A tyrosine on a loop of the target marks one edge of this binding site, which runs across a set of strands to a helix bearing serines, isoleucines and basic side chains. The target is a DUF1922 domain-containing protein from a Candidatus Bathyarchaeota archaeon, and the binder is a helical, 94-residue minibinder.

Target sequence: MENNLYSIIQCYSCGHLLLSKSGQKTKRCSYCNIRLKINKVKILAQVKSASDASRTIIALKQKRRIE

Starting binder: SNLIEDVIEFAYEVAANFFDSEEAEKLFKLLDKVVEAYKKSGGKPEKEVIKALIDVVETIIELAEKKLKEDPALEPVIKELKEKKKELEDLLNS

Folding the sequences together gives this model.
Amino acid sequence: MENNLYSIIQCYSCGHLLLSKSGQKTKRCSYCNIRLKINKVKILAQVKSASDASRTIIALKQKRRIE
Amino acid sequence: SNLIEDVIEFAYEVAANFFDSEEAEKLFKLLDKVVEAYKKSGGKPEKEVIKALIDVVETIIELAEKKLKEDPALEPVIKELKEKKKELEDLLNS
Repeated sequence: MENNLYSIIQCYSCGHLLLSKSGQKTKRCSYCNIRLKINKVKILAQVKSASDASRTIIALKQKRRIE
Repeated sequence: SNLIEDVIEFAYEVAANFFDSEEAEKLFKLLDKVVEAYKKSGGKPEKEVIKALIDVVETIIELAEKKLKEDPALEPVIKELKEKKKELEDLLNS
């Protein structure tokens, strides 16, 4: 049963896109190692699986490169 | 959450961020198969699931090491992947 909700968030320090699981209050950015407060991050999308979230990150990165 | 889920999620995140779309999709397909097997086991740490996840993590490490000179940000990522691989190996042998 795919009941997990994932948010695609943007690190407010380095701008990289990360996965955040439902219920997380903080998350360490694996790129710049700061600890993000989830209530302060920009949420770019929400999806039901890590598989969909990761593919959505790819699509968002491609859009940003064009723009 | 648990080790297997944490490693799967980290592996998807690494694949999405550090590889081009063609390579990333190949890794996503490998991870999708691990997730399918994990769900089929009822979310339990079956040895076959752990072995499959270790194999995918090893593949990611090998590919990331080839890119390391071009992308030094991969160094701490590779270190974390190796640490997670060790934790999975310990779980497999427990």

All structures and effects here are a structural model's predictions, plausible but untested by experiment.

That tyrosine, target Tyr31, initially meets Asn17 and Phe18 of the binder's first helix, while the second helix faces target Arg55. Edits are always to the binder, and target residues are identified as such. Each candidate is compared with the template, the best design so far, which changes only when a candidate outperforms it.

The first candidate combines Ala16→Pro and Ser21→Lys. Ala16 rests against target Ser54, Ile57 and Ile58, and Ser21, in the second helix, grazes target Ile58 and Gln62. Predicted affinity is higher, and this becomes the template. Proline keeps alanine's contacts, while the lysine lies along Ile58 and Gln62. Its longer reach may outweigh the salt bridges lost by binder Glu5 and Glu25, though neither edit is tested alone.

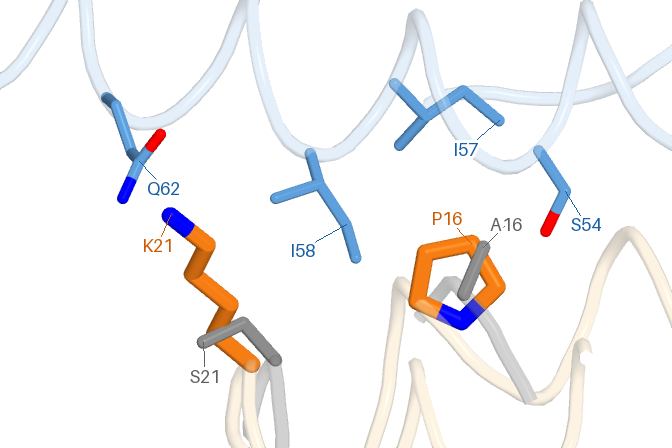
Ala16→Pro and Ser21→Lys near target Ser54, Ile57, Ile58 and Gln62, with old side chains gray, new ones orange and target residues blue. Here and below, any dashes link polar atoms that lie close in one sampled model; the text goes by what most predictions agree on, which may be fewer bonds.

Pro16→Ala now reverses one edit, alongside Phe28→Ala. The proline touches target Ser54, Ile57 and Ile58, and the second helix's Phe28 covers target Ser54, Arg55 and Ile58. The candidate outperforms in silico, so both alanines join the lysine in the template. Both give up target Ile58, and binder Phe19 gains a backbone hydrogen bond to target Lys61. Less bulk or a more regular helix may improve the fit.

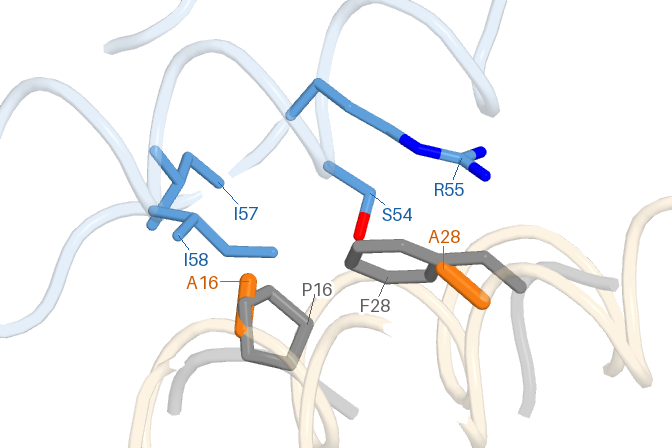
Pro16→Ala and Phe28→Ala beside target Ser54, Arg55, Ile57 and Ile58.

Next come Glu5→Arg and Asp32→Ala. Glu5 only brushes target Lys21, whereas Asp32 hydrogen-bonds to target Ser51 and forms a salt bridge with target Arg55. The predicted effect is strongly negative. Arg5 hardly reaches target Tyr6, Ala32 holds no lasting contact, and the binder shifts. Losing the aspartate's anchorage is the likelier cause.

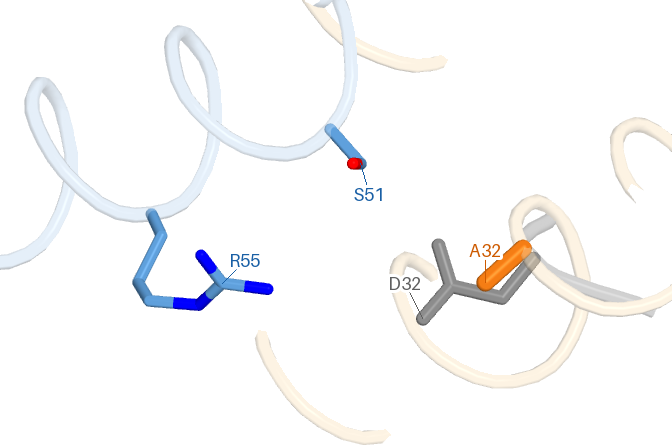
Asp32→Ala beside target Ser51 and Arg55.

Tyr12→Trp and Glu13→Asn alter the middle of the first helix. Tyr12 lies on target Ala50, Ser51 and Ser54; Glu13 touches target Leu18 and Leu19 and bonds with target Lys27 and Tyr31. Predicted affinity is far lower, and the binder cannot be placed reliably. Tryptophan may be too large, and asparagine lacks glutamate's reach and charge.

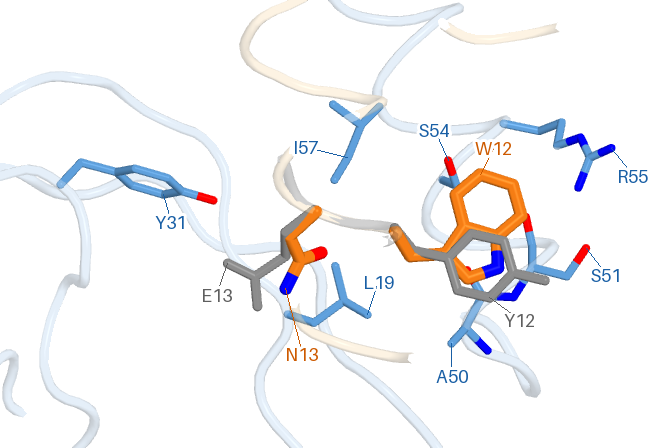
Tyr12→Trp and Glu13→Asn overlaid on the template's pose, near target Leu19, Tyr31, Ser51 and Ser54.

Glu9→Arg and Glu25→Met remove acids from the first and second helices. Glu9 hydrogen-bonds to target Tyr6 and pairs with target Lys21, while Glu25 pairs with target Arg55. This candidate underperforms in silico. Methionine settles against Arg55 and target Ile58, but arginine brings positive charge close to the target's lysine, probably replacing attraction with repulsion.

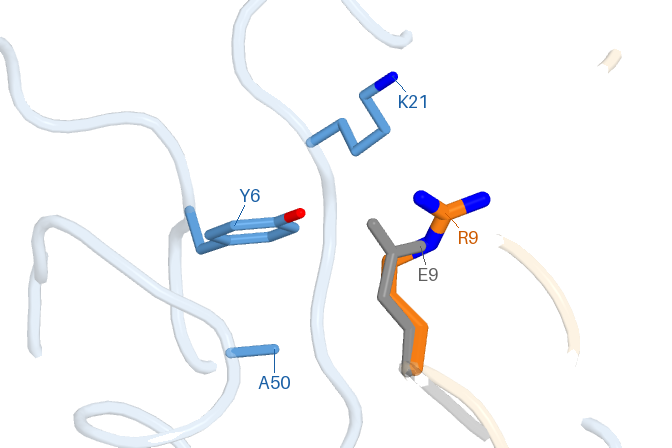
Glu9→Arg beside target Tyr6 and Lys21.

Consider Val14→Trp with Asn17→Phe. Val14 skims target Tyr31; Asn17 touches target His16 and hydrogen-bonds to the backbone of target Leu17. Predicted affinity falls steeply. Trp14 meets target Ser30, and Phe17 meets target His16, Leu17 and Tyr31 but forfeits that hydrogen bond. The rigid rings may fit poorly together here.

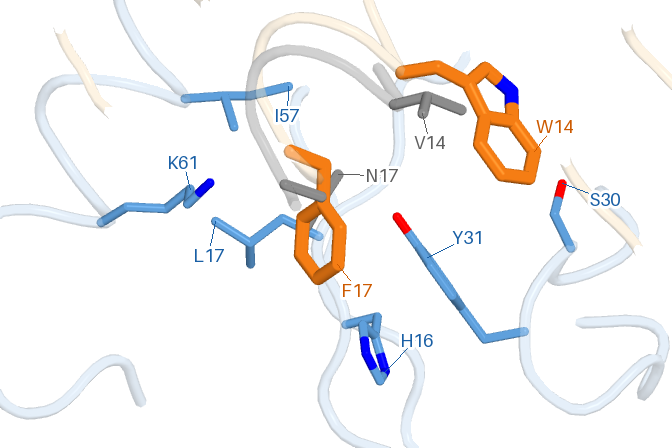
Val14→Trp and Asn17→Phe among target His16, Leu17, Ser30 and Tyr31.

Glu9→Phe, on its own, replaces the acid bonded to target Tyr6 and Lys21. The predicted effect is large and negative. The ring touches both residues and target Leu19, yet can form neither the hydrogen bond nor the salt bridge. As with arginine, mere contact seems a poor substitute for a carboxylate.

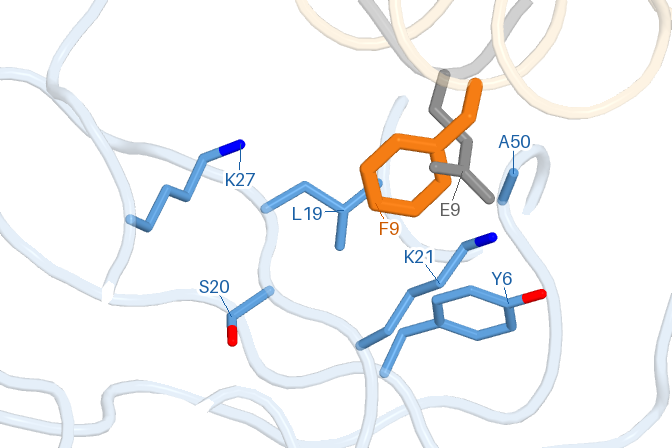
Glu9→Phe near target Tyr6, Leu19 and Lys21.

Asn17→Met is also a single edit, at the residue that touches target His16 and bonds to target Leu17's backbone. Predicted affinity is much higher, and methionine enters the template. It nestles among target His16, Leu18, Ser30 and Tyr31, while binder Glu13 and Asp71 gain hydrogen bonds to Ser30 and Tyr31, respectively. A flexible, nonpolar chain probably follows this surface better than an amide or a stiff ring.

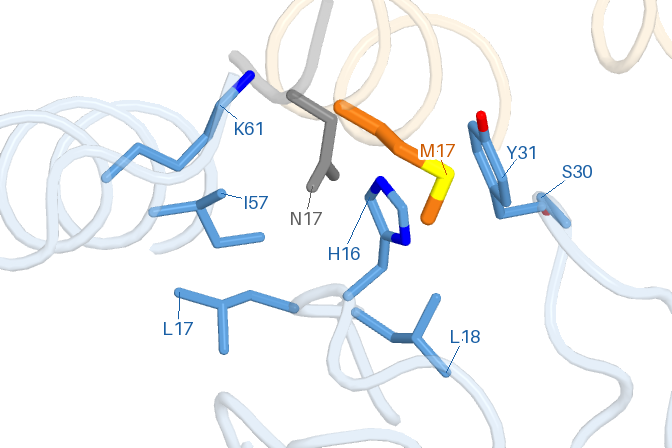
Asn17→Met among target His16, Leu18, Ser30 and Tyr31.

Tyr12→Asp is paired with Pro76→Tyr. Tyr12 covers target Ala50, Ser51 and Ser54, and Pro76, in the fourth helix, lightly touches target Asn33. The candidate underperforms badly in silico, with no dependable binding arrangement. A short acid presumably cannot cover the same patch, though the other edit may contribute.

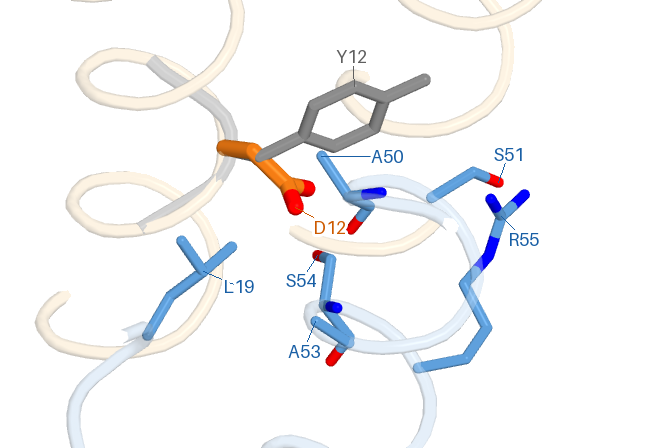
Tyr12→Asp overlaid on the template's pose, near target Ala50, Ser51 and Ser54.

Glu13→Lys comes with Phe18→His. Glu13 pairs with target Lys27 and hydrogen-bonds to target Ser30 and the backbone of target Leu19; Phe18 leans on target Tyr31. The predicted effect is sharply negative, and the complex's geometry becomes uncertain. Lysine cannot accept those hydrogen bonds and would likely repel Lys27.

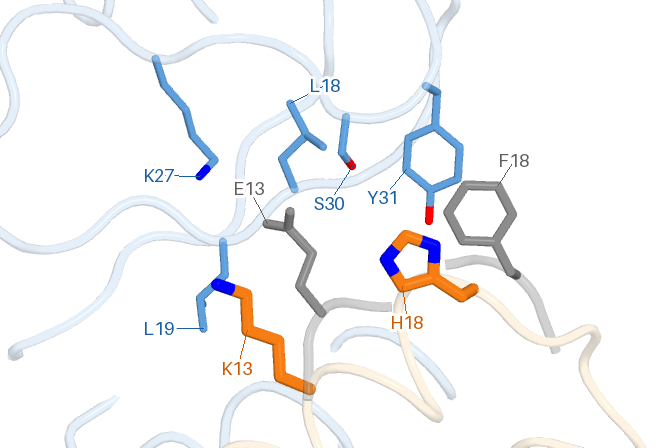
Glu13→Lys and Phe18→His near target Leu19, Lys27, Ser30 and Tyr31.

With Glu5→Leu and Glu25→Asp, the edits replace a contact with target Met1 and a salt bridge to target Arg55. Predicted affinity is essentially unchanged, and the template stands. Leu5 makes no steady contact, Asp25 just grazes target Ile58, and binder Asp6 picks up a salt bridge to target Lys21. Both glutamates appear dispensable, unless that new pairing compensates.

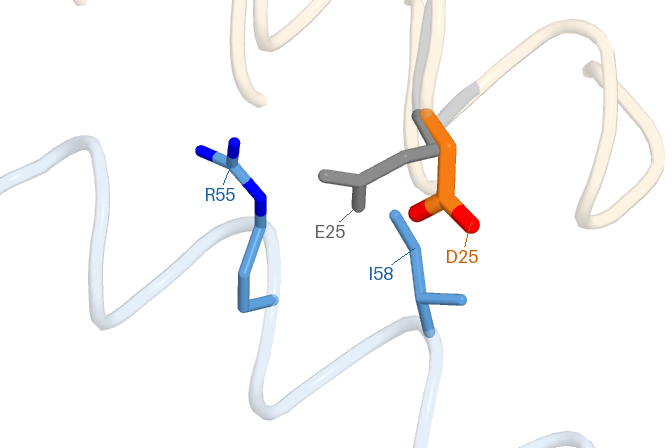
Glu25→Asp near target Arg55 and Ile58.

Phe10→Tyr, at a residue skimming target Ser30, accompanies Glu13→Lys, at the partner of target Lys27, Ser30 and Leu19. Predicted affinity is far lower, and no trustworthy placement emerges. The same result with different companion edits points toward the charge reversal.

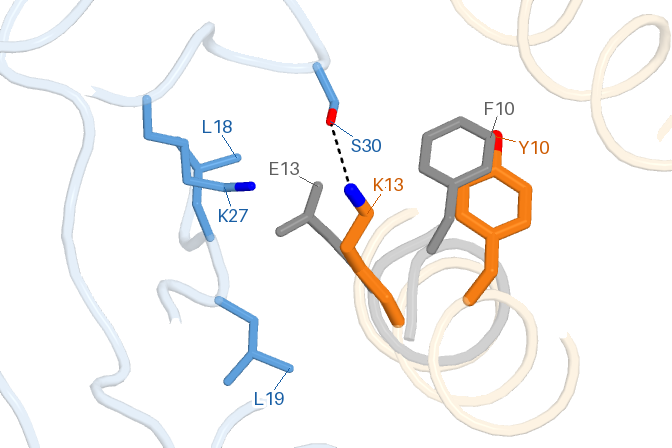
Phe10→Tyr and Glu13→Lys near target Leu19, Lys27 and Ser30.

Ala16→Glu and Phe19→Lys follow. Ala16 sits against target Ser54 and Ile57, and Phe19, in a loop, brushes target Lys61. The candidate underperforms by a wide margin in silico. Glu16 hydrogen-bonds to Ser54 and Lys19 has no stable partner, while binder Glu13 and Met17 lose contacts with the target's strands. The larger residue at 16 may pry the helix away.

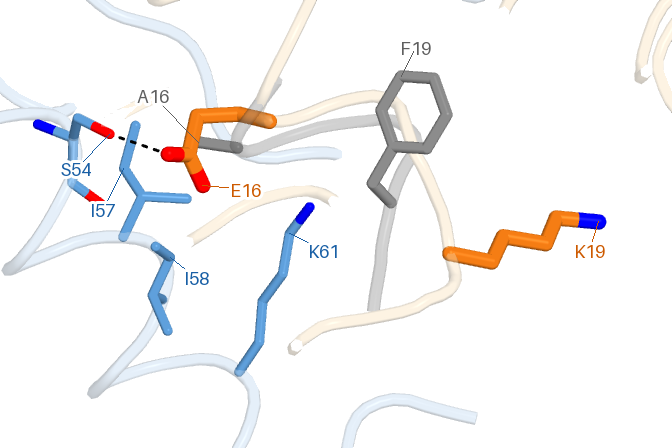
Ala16→Glu and Phe19→Lys near target Ser54, Ile57, Ile58 and Lys61.

Ala28→Val and Ala73→Ser change residues touching target Arg55 and, from the fourth helix, target Tyr31. The predicted effect is about neutral, and neither is kept. Both contacts persist, although binder Glu25 and Asp71 lose their bonds to the target. These positions seem to tolerate modest changes.

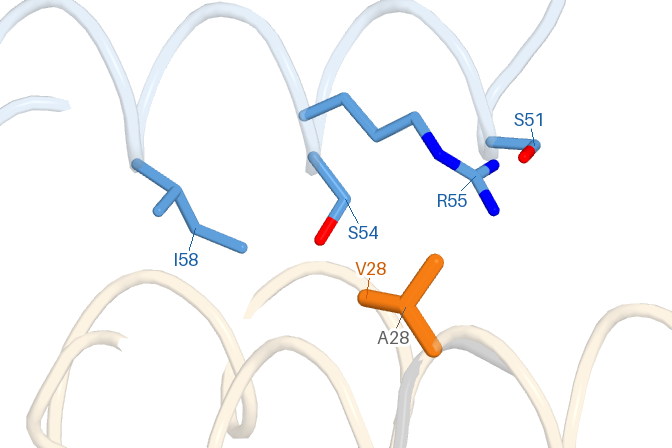
Ala28→Val beside target Ser54, Arg55 and Ile58.

Glu13→Tyr and Ala16→Gln replace the acid facing target Lys27 and the methyl against target Ser54 and Ile57. Predicted affinity drops a long way, leaving the binder's position unresolved. Lost charge pairing, added bulk or both could be responsible.

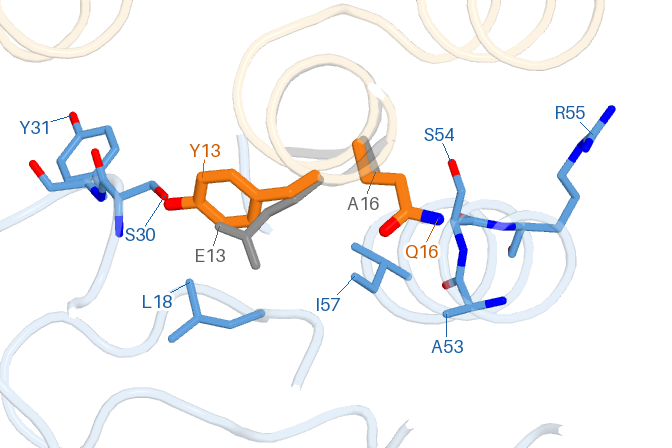
Glu13→Tyr and Ala16→Gln overlaid on the template's pose, near target Leu18, Ser30, Ser54 and Ile57.

Ala16→Met is combined with Lys29→Glu. Ala16 contacts target Ser54 and Ile57, while Lys29, in the second helix, is at the fringe of target Arg55. The predicted effect is heavily negative. Met16 trades Ile57 for target Ile58, Glu29 stays marginal, and binder Glu25 and Ala28 lose Arg55. Crowding at 16 is again plausible, even with a nonpolar chain.

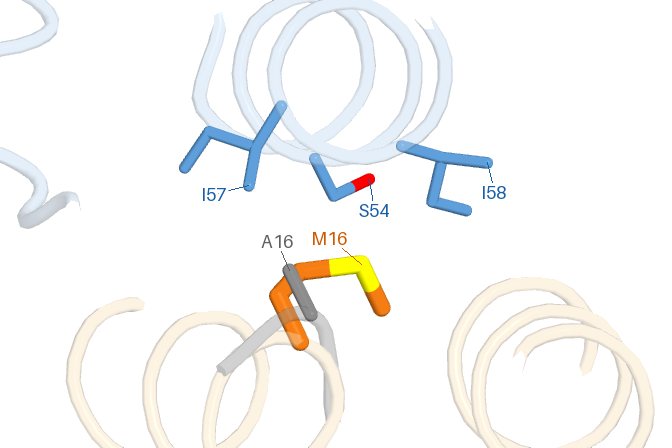
Ala16→Met against target Ser54, Ile57 and Ile58.

The best design carries Ser21→Lys, Phe28→Ala and Asn17→Met. Its predicted affinity is far higher than the starting binder's, and its interface is modelled with confidence.

Final binder: SNLIEDVIEFAYEVAAMFFDKEEAEKLAKLLDKVVEAYKKSGGKPEKEVIKALIDVVETIIELAEKKLKEDPALEPVIKELKEKKKELEDLLNS

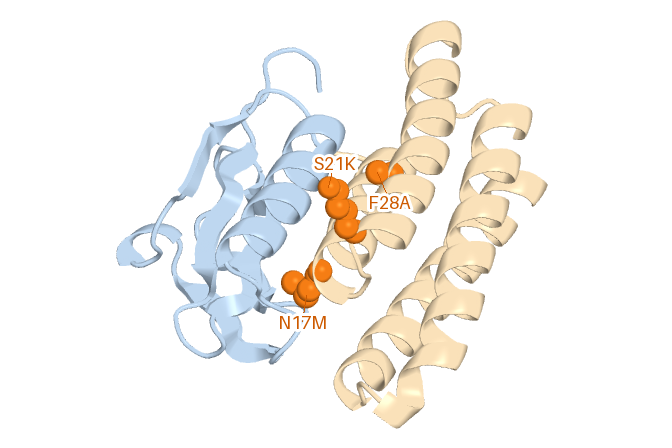
The final complex, with the target pale blue, the binder pale orange and side chains that differ from the start as orange spheres.

The predictions favor a binder whose first helix carries most of the interface. Single edits give the clearest lessons: flexible, nonpolar methionine at 17, beside target Leu18 and Tyr31, and glutamate at 9, facing target Tyr6 and Lys21. Paired edits suggest keeping Glu13 for target Lys27 and Ser30, Asp32 for target Ser51 and Arg55, and Tyr12 over the small residues of the target's helix. They also favor compact side chains at 16 and 28 and a long one, lysine, at 21, while 5, 25 and 73 look more forgiving.

The changes to avoid, by these predictions, are positive charge at 9 or 13, loss of the acid at 9, 13 or 32, long side chains at 16, and large rings at 14 and 17 together.